# Mutations in a nanobody designed against a BON domain-containing protein

The target is a BON domain-containing protein from the Rhizobium/Agrobacterium group.

Target sequence: MLGFPAFTGHDEPGRQGHSDAATRASVESALHAAADIEAGEITVSISGSYVILEGFVRRRADVERAIEIAEGVVGRGYVRGRLLRR

Starting nanobody, numbered sequentially along the chain: QVQLVESGGGLVQAGGSLRLSCAASGRTSSLNAMGWFRQAQGKEREFVATILWRVGITYYTNSVKGRFTISRDDATNTVYLQMNSLKPEDTAIYYCAAAERFLGGGFDDEGEYKYWGQGTQVTVSS

This is the structural model for those sequences.
């Protein structure tokens, strides 16, 4: 099973640019580590060259904050938010 | 196009403290993380700590958790590594590194860091 975020220390590197699972895991880790949002109902997926954030947040400001966090990991312009407030 | 300048290295007794600084200059608006790696004599370079400053999160290697703190000063584009309770095994050249993004690797993967300083020596005597 490839792409787990905790997979470290293996001497043969994976192919660059195709480790979608590592990218997803890094974004998930950043979302859950951020103290100022509750990320439990956010789903992270990779579609083409974009990170997709779907699911639910409590506040409208949390939509923008979640996108900002994900962009802090993968770069500006590579995140699409499909989050709903509830 | 980004330059990183470390300072604050030196000789310190075991149990002591030291604060490393890394000032970033140039086209720093593209950066999303800055951190520290270290290389002891005869060893491979290893991850120490990083901060993703736009999102305010930090990561540490296990051996420094609770002793080292990474922080950032927006006004000066400077990242600090506060090193407390230093041990002889912390002796190394400490390198500042900066990343624009993390794709395909984690925050501890030096291959994700595009810019590097020249390093500063930290020596912890018994």
């Amino acid at each position: 099973m490839l792409g787990f975020p905790a997979f470290t220390g293996h001497d043969e590197p994976g192919r660059q640019g195709h480790s979608d699972a590592a990218t997803r895991a890094s974004v998930e880790s950043a979302l859950h580590a951020a103290a100022d949002i509750e990320a439990g109902e956010i789903t992270v997926s990779i579609s083409g060259s974009y990170v997709i954030l779907e699911g639910f947040v409590r506040r409208r400001a949390d939509v923008e904050r979640a996108i900002e966090i994900a962009e802090g990991v993968v770069g500006r312009g590579y995140v699409r938010g499909r989050l709903l407030r509830r | 196009q980004v330059q990183l300048v470390e300072s604050g290295g030196g000789l310190v007794q075991a149990g002591g403290s030291l604060r490393l600084s890394c000032a970033a200059s140039g086209r720093t608006s593209s950066l999303n993380a800055m951190g520290w790696f270290r290389q002891a004599q005869g060893k491979e370079r290893e991850f120490v700590a990083t901060i993703l400053w736009r999102v305010g999160i930090t990561y540490y290697t296990n051996s420094v958790k609770g002793r080292f703190t990474i922080s950032r000063d927006d006004a000066t584009n400077t990242v600090y590594l506060q090193m407390n309770s230093l041990k002889p095994e912390d002796t190394a050249i400490y390198y500042c590194a900066a990343a624009e993004r993390f794709l395909g690797g984690g925050f501890d993967d030096e291959g994700e860091y595009k810019y590097w300083g020249q390093g500063t020596q930290v020596t912890v005597s018994s």

All structures and binding changes described here are computed predictions, not measurements.

(1) The first candidate mutates binder tyrosine 59 to histidine in CDR2 and glycine 106 to serine in CDR3. Tyr59 hydrogen-bonds to target Ser29, and Gly106 grazes target Ser26. If these mutations are made, binding is likely to be poorer, so the starting design remains the running best. No reliable pose emerges. The shorter histidine may fail to reach Ser29, although either mutation could be responsible.

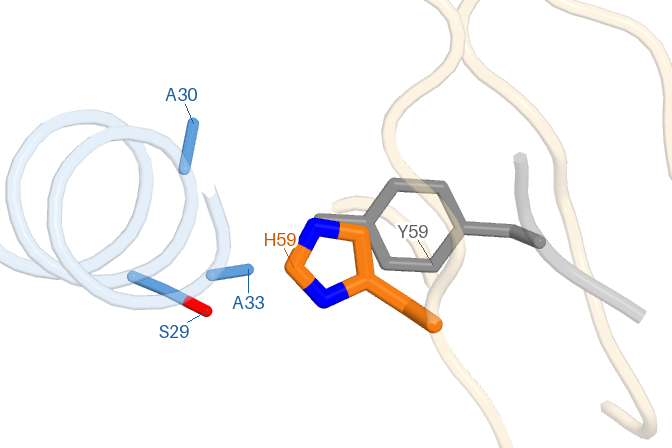
Tyrosine 59 to histidine beside target Ser29, Ala30 and Ala33, with the old side chain gray, the new one orange and target residues blue. In every panel, a dashed line is a polar contact in that particular model; the discussion ignores those that don't recur across predictions.

(2) This candidate changes glycine 105 to arginine and phenylalanine 107 to serine, both in CDR3. Gly105 brushes target Ala22 and Ser26, while Phe107 rests against target Ser26 and Val73. Predicted affinity: a decline from the running best. The binder's placement becomes uncertain, perhaps because serine gives up nonpolar contact or arginine crowds the target helix.

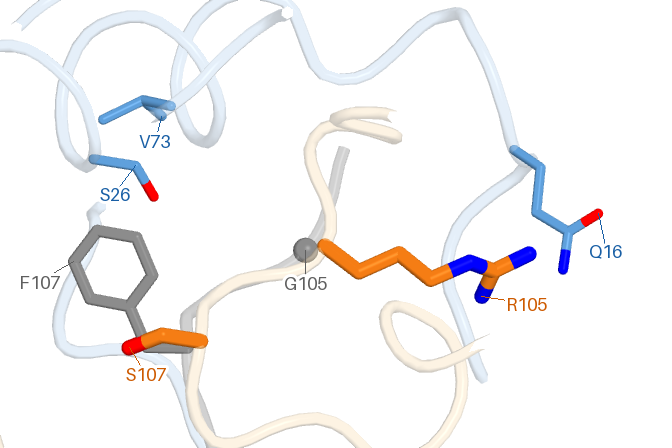
Phenylalanine 107 to serine and glycine 105 to arginine, overlaid on the earlier pose, with target Gln16, Ser26 and Val73.

(3) The CDR3 mutations here are glycine 104 to proline and phenylalanine 107 to tyrosine. The Gly104 backbone hydrogen-bonds to target Thr23, and Phe107 meets target Ser26 and Val73. If both are applied, binding is expected to go down. The complex has no dependable arrangement. Proline restricts the backbone and lacks an amide hydrogen, which could disrupt the bond to Thr23.

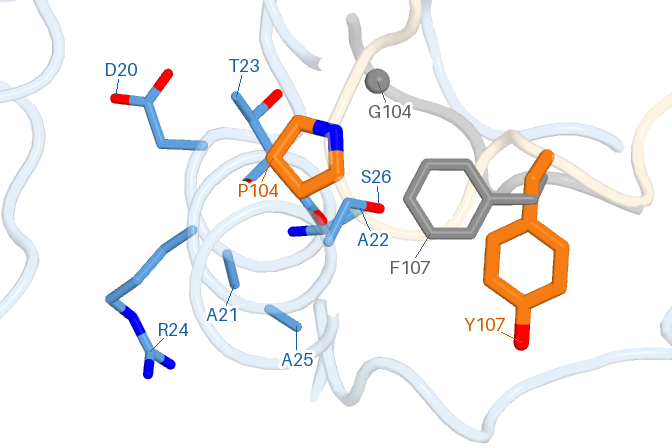
Phenylalanine 107 to tyrosine and glycine 104 to proline, overlaid on the earlier pose, with target Asp20 through Ser26.

(4) This candidate pairs isoleucine 57 to methionine, in CDR2, with glycine 104 to leucine. Ile57 lies against target Ala30 and Ala33, and Gly104 bonds to target Thr23. The model suggests that the pair leaves affinity lower than before. The new contacts cannot be assigned. Flexible methionine may fit the alanines less snugly, or leucine may need room that glycine does not.

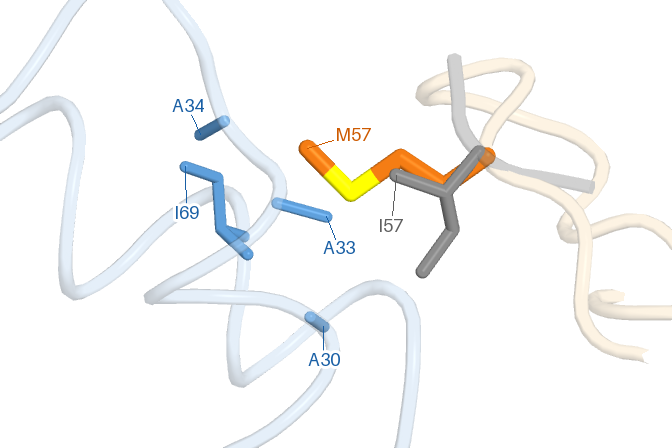
Isoleucine 57 to methionine, with target Ala30, Ala33, Ala34 and Ile69.

(5) The mutations are glycine 106 to threonine and aspartate 108 to glycine, in CDR3. Gly106 grazes target Ser26, and Asp108 has no persistent target contact. Under these mutations, predicted binding is better, and the candidate becomes the running best. Local contacts hardly change, but the binder shifts and its Tyr59 gains a hydrogen bond to the backbone of target Ala30. The benefit may be indirect, through loop shape or the loss of a negative charge.

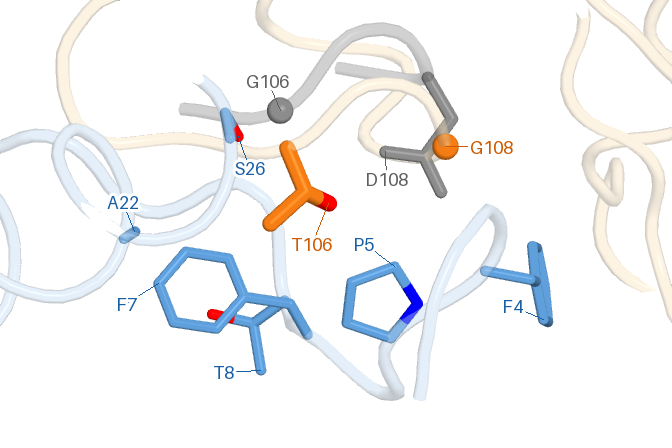
Glycine 106 to threonine and aspartate 108 to glycine, with target residues including Phe7, Ala22 and Ser26.

(6) This candidate changes glycine 105 to threonine, phenylalanine 107 to leucine and glutamate 112 to glycine, all in CDR3. Gly105 brushes target Ala22 and Ser26, Phe107 contacts target Ser26 and Val73, and Glu112 sits near the similarly charged target Asp11. If these mutations are made, binding is likely to be far better, and all three are carried forward. In a shifted pose, Leu107 lies along target Ser26, Ser29 and Ala30, and Thr105 skims target Ala22, Thr23 and Ser26. Binder Phe102 and Thr106 settle against target Val73 and Ala22, respectively. Binder Tyr59 loses both hydrogen bonds, and binder Asn32 loosens from target Gly72. Closer nonpolar fit and relief of charge repulsion plausibly outweigh those losses.

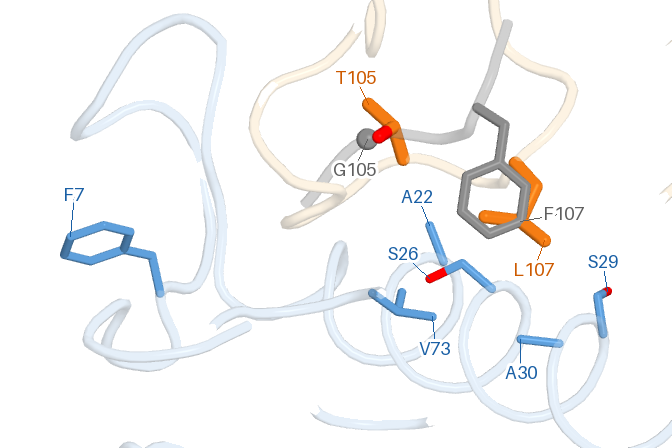
Phenylalanine 107 to leucine and glycine 105 to threonine, with target Ala22, Ser26, Ser29, Ala30 and Val73.

(7) The mutations are valine 55 to histidine in CDR2, and phenylalanine 102 to threonine and threonine 105 to serine in CDR3. Val55 contacts target Glu68 and Ile69 and makes a backbone hydrogen bond to target Arg65. Phe102 leans on target Val73, their backbones hydrogen-bonded, while Thr105 skims target Ala22, Thr23 and Ser26. Predicted affinity: a steep decline from the running best. No trustworthy pose results, possibly because two hydrophobic contact residues become more polar.

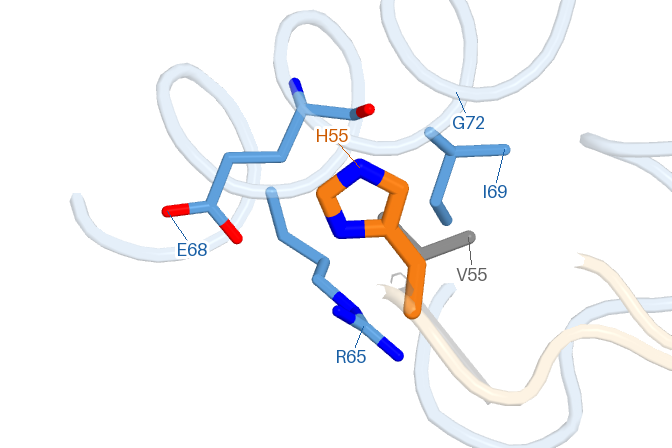
Valine 55 to histidine, overlaid on the earlier pose, with target Arg65, Glu68, Ile69 and Gly72.

(8) This candidate changes isoleucine 57 to phenylalanine and phenylalanine 102 to isoleucine. Ile57 now spans target Ala30, Ala33, Ala34 and Ile69, and Phe102 holds target Val73. If both are applied, binding is expected to go down sharply. The binder cannot be placed reliably. Both positions remain hydrophobic, which suggests that shape matters at one or both.

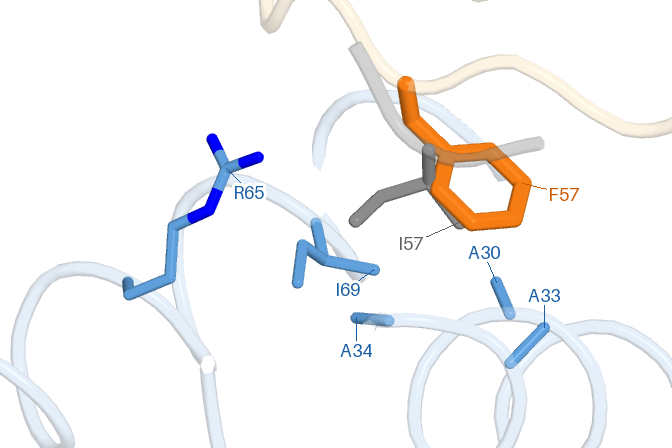
Isoleucine 57 to phenylalanine, with target Ala30, Ala33, Ala34, Arg65 and Ile69.

(9) The mutations are valine 55 to phenylalanine, leucine 103 to glutamine and glycine 104 to aspartate. Val55 engages target Arg65, Glu68 and Ile69, Leu103 in CDR3 rests on target Val74, and Gly104 bonds to target Thr23. The model suggests that these changes leave affinity much lower than before. The pose is unresolved. Added bulk at 55, polarity at 103 and a charged side chain at 104 could each contribute.

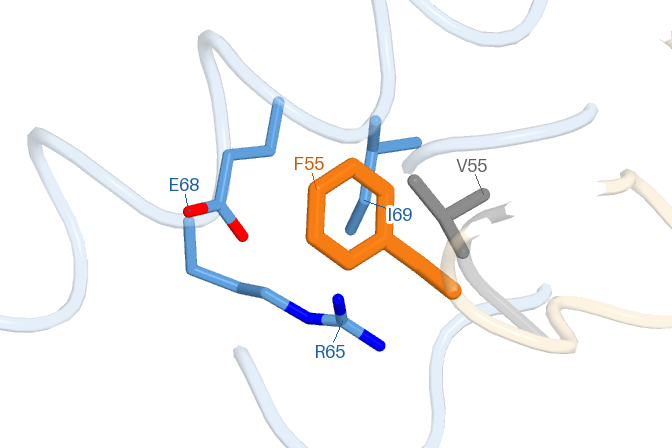
Valine 55 to phenylalanine, overlaid on the earlier pose, with target Arg65, Glu68 and Ile69.

(10) This candidate changes tryptophan 53 to leucine in CDR2 and aspartate 109 to glycine in CDR3. Neither original residue touches the target consistently. Under these mutations, modelled binding is better, and both join the running best. The replacements make no lasting target contact either, so the contacts do not explain the gain.

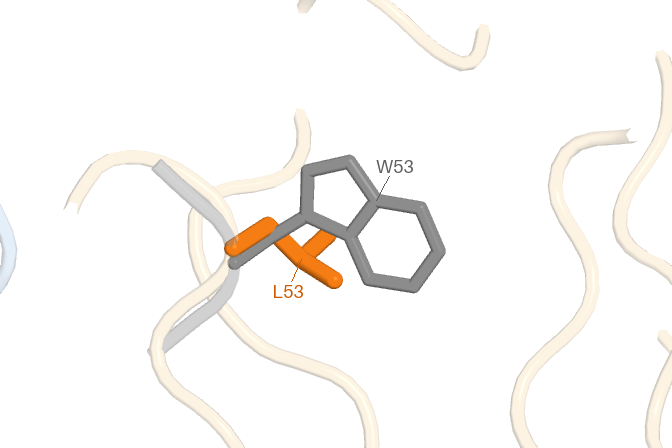
Tryptophan 53 to leucine, with no target residue near enough to be drawn.

(11) The CDR3 mutations are arginine 101 to histidine and leucine 107 to phenylalanine. Arg101 lies against target Val74, and Leu107 against target Ser26, Ser29 and Ala30. If these mutations are made, binding is likely to be far poorer. His101 only grazes target Val73 and Val74, and Phe107 returns to target Ser26 and Val73. The binder shifts, its Tyr59 bonding to the backbones of target Ser29 and Ala30 while its Phe102 loses packing against Val73. The ring at 107 may compete with Phe102, although reduced contact at 101 could also matter.

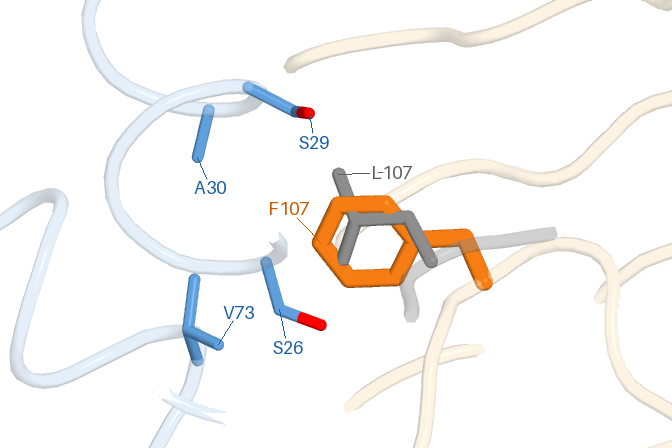
Leucine 107 to phenylalanine, with target Ser26, Ser29, Ala30 and Val73.

(12) This candidate changes asparagine 32 to phenylalanine, in CDR1, and arginine 101 to glutamine. Asn32 lightly touches target Gly72, and Arg101 contacts target Val74. Predicted affinity: a decline from the running best. Phe32 covers target Gly72, Val73 and Gly75, Gln101 keeps the Val74 contact and hydrogen-bonds to its backbone, and binder Leu103 reaches target Tyr78. These added contacts leave the decline unexplained.

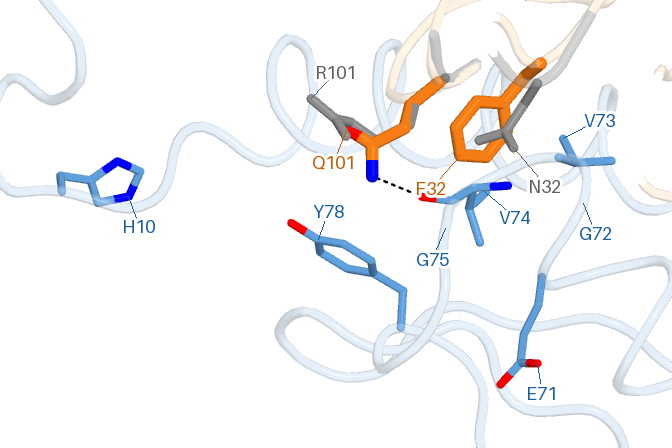
Arginine 101 to glutamine and asparagine 32 to phenylalanine, with target Glu71 through Gly75 and Tyr78.

(13) The mutations are arginine 101 to tryptophan and leucine 103 to isoleucine. Both original residues rest on target Val74. If the pair is applied, binding is expected to go up, making this the running best. Trp101 spreads across target Gly72, Val74 and Gly75, while Ile103 keeps the Val74 contact. Glycines leave backbone exposed, which may suit a broad, flat ring, but the two mutations' contributions cannot be separated.

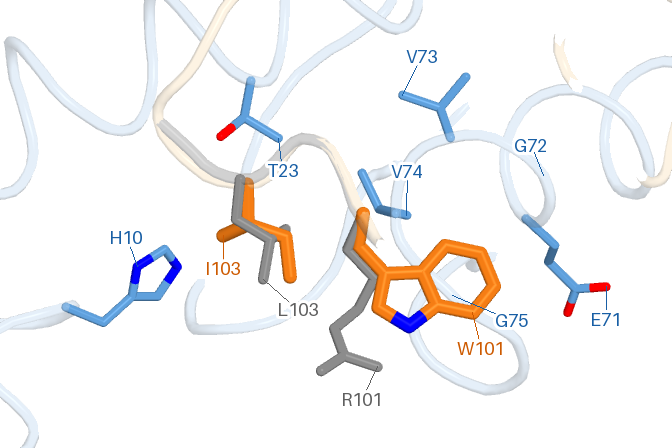
Arginine 101 to tryptophan and leucine 103 to isoleucine, with target His10, Thr23 and Glu71 through Gly75.

(14) This candidate changes tyrosine 59 to arginine and threonine 106 to serine. Tyr59 now leans on target Ser29, and Thr106 on target Ala22. The model suggests that the pair leaves affinity far lower than before. Arg59 hydrogen-bonds to Ser29 and contacts target Ala33, but Ser106 merely brushes target Ser26. Binder Trp101 loses target Gly72, and binder Leu107 loses Ser29. The new hydrogen bond apparently cannot offset looser packing at several sites.

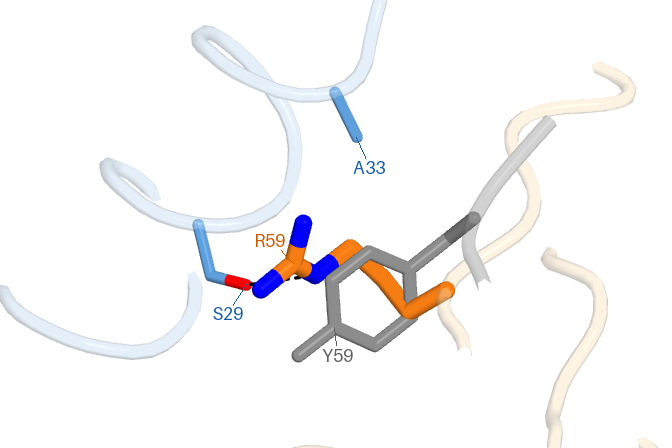
Tyrosine 59 to arginine, with target Ser29 and Ala33.

(15) The mutations are isoleucine 57 to leucine and phenylalanine 102 to asparagine. Ile57 contacts target Ala30, Ala33, Ala34 and Ile69, and Phe102 holds target Val73. Under these mutations, predicted binding is much worse. No dependable pose is found. Small, polar asparagine probably replaces the ring poorly, and leucine's different branching may add to the loss.

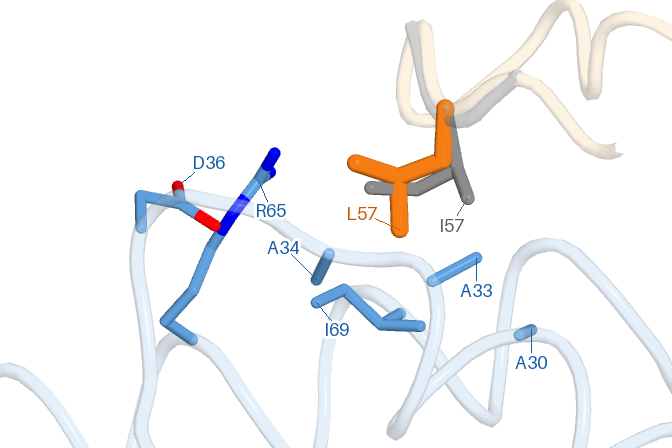
Isoleucine 57 to leucine, overlaid on the earlier pose, with target Ala30, Ala33, Ala34 and Ile69.

(16) This candidate changes isoleucine 103 to arginine and glycine 104 to isoleucine. Ile103 rests on target Val74, and the Gly104 backbone bonds to target Thr23. If these mutations are made, binding is likely to be far poorer. Placement is uncertain, as in every earlier candidate that replaces Gly104. A side chain there may obstruct close approach to the helix, and charged arginine may be a poor partner for Val74.

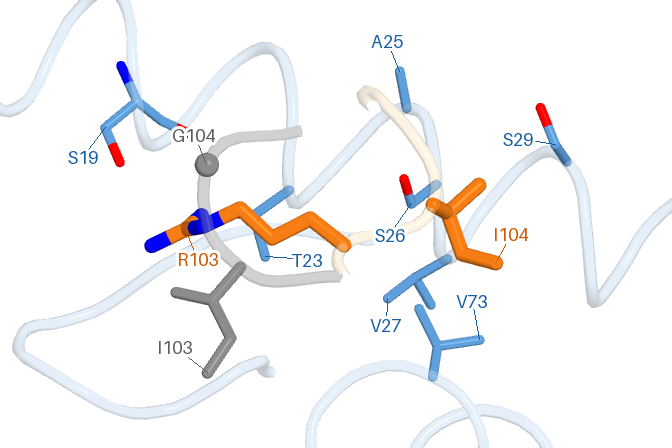
Glycine 104 to isoleucine and isoleucine 103 to arginine, overlaid on the earlier pose, with target Thr23, Ser26, Val27 and Val73.

(17) The mutations are threonine 105 to glycine and leucine 107 to phenylalanine, restoring two starting residues. Thr105 and Leu107 now both make backbone hydrogen bonds to target Ser26, and Leu107 also lies along target Ser26, Ser29 and Ala30. Predicted affinity: a large decline from the running best. The pose is poorly defined. A more flexible backbone and a bulkier ring may unsettle the loop's fit around Ser26.

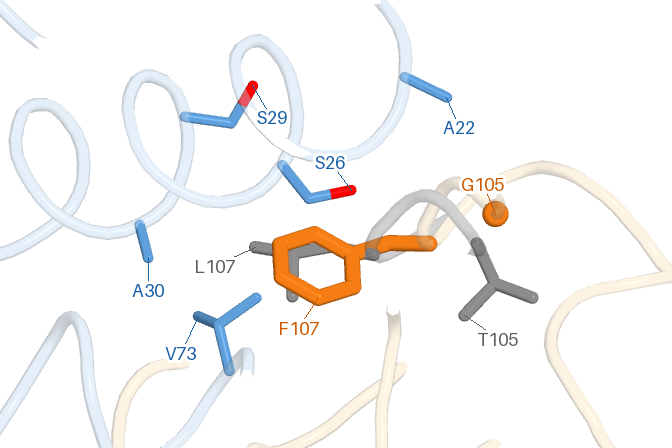
Leucine 107 to phenylalanine and threonine 105 to glycine, with target Ala22, Ser26, Ser29, Ala30 and Val73.

The best design overall is candidate 13, which also carries the mutations of candidates 5, 6 and 10. It is predicted to bind far better than the starting nanobody, and its interface is modelled with confidence.

Final sequence: QVQLVESGGGLVQAGGSLRLSCAASGRTSSLNAMGWFRQAQGKEREFVATILLRVGITYYTNSVKGRFTISRDDATNTVYLQMNSLKPEDTAIYYCAAAEWFIGTTLGGEGGYKYWGQGTQVTVSS

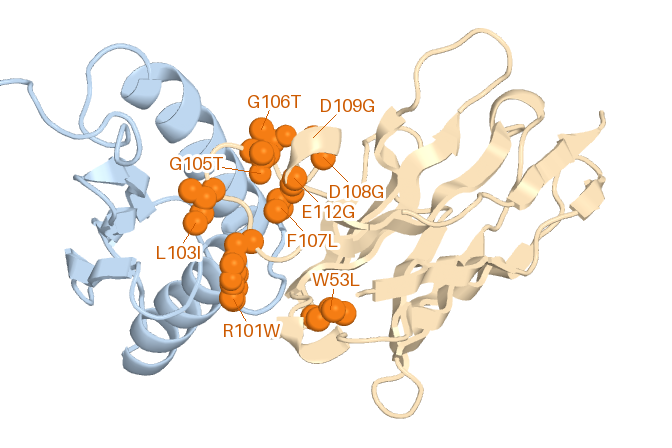
The final complex, with the target pale blue, the binder pale orange and side chains that differ from the start as orange spheres.

The predictions favor a binder that covers two target helices with closely fitted, largely nonpolar side chains, supported by backbone hydrogen bonds. Because every candidate combines mutations, the preferences at single positions are inferences.

In CDR2, they favor compact Val55 against target Glu68 and Ile69, branched Ile57 between target Ile69 and the Ala30, Ala33 and Ala34 patch, and aromatic Tyr59 on target Ser29. In CDR3, they favor a broad ring at 101 over target Gly72, Val74 and Gly75, phenylalanine at 102 on target Val73, and an aliphatic residue at 103 on target Val74. Binder Gly104, Thr105, Thr106 and Leu107 then follow the target helix from Ala22 to Ala30. Glycine in place of the acidic residues at binder positions 108, 109 and 112 also accompanies predicted gains.

The predictions argue against replacing binder Gly104, removing the ring at 102, placing a ring at 55 or 107, or reshaping Ile57. They also disfavor gaining hydrogen bonds at binder position 59 at the expense of CDR3 packing.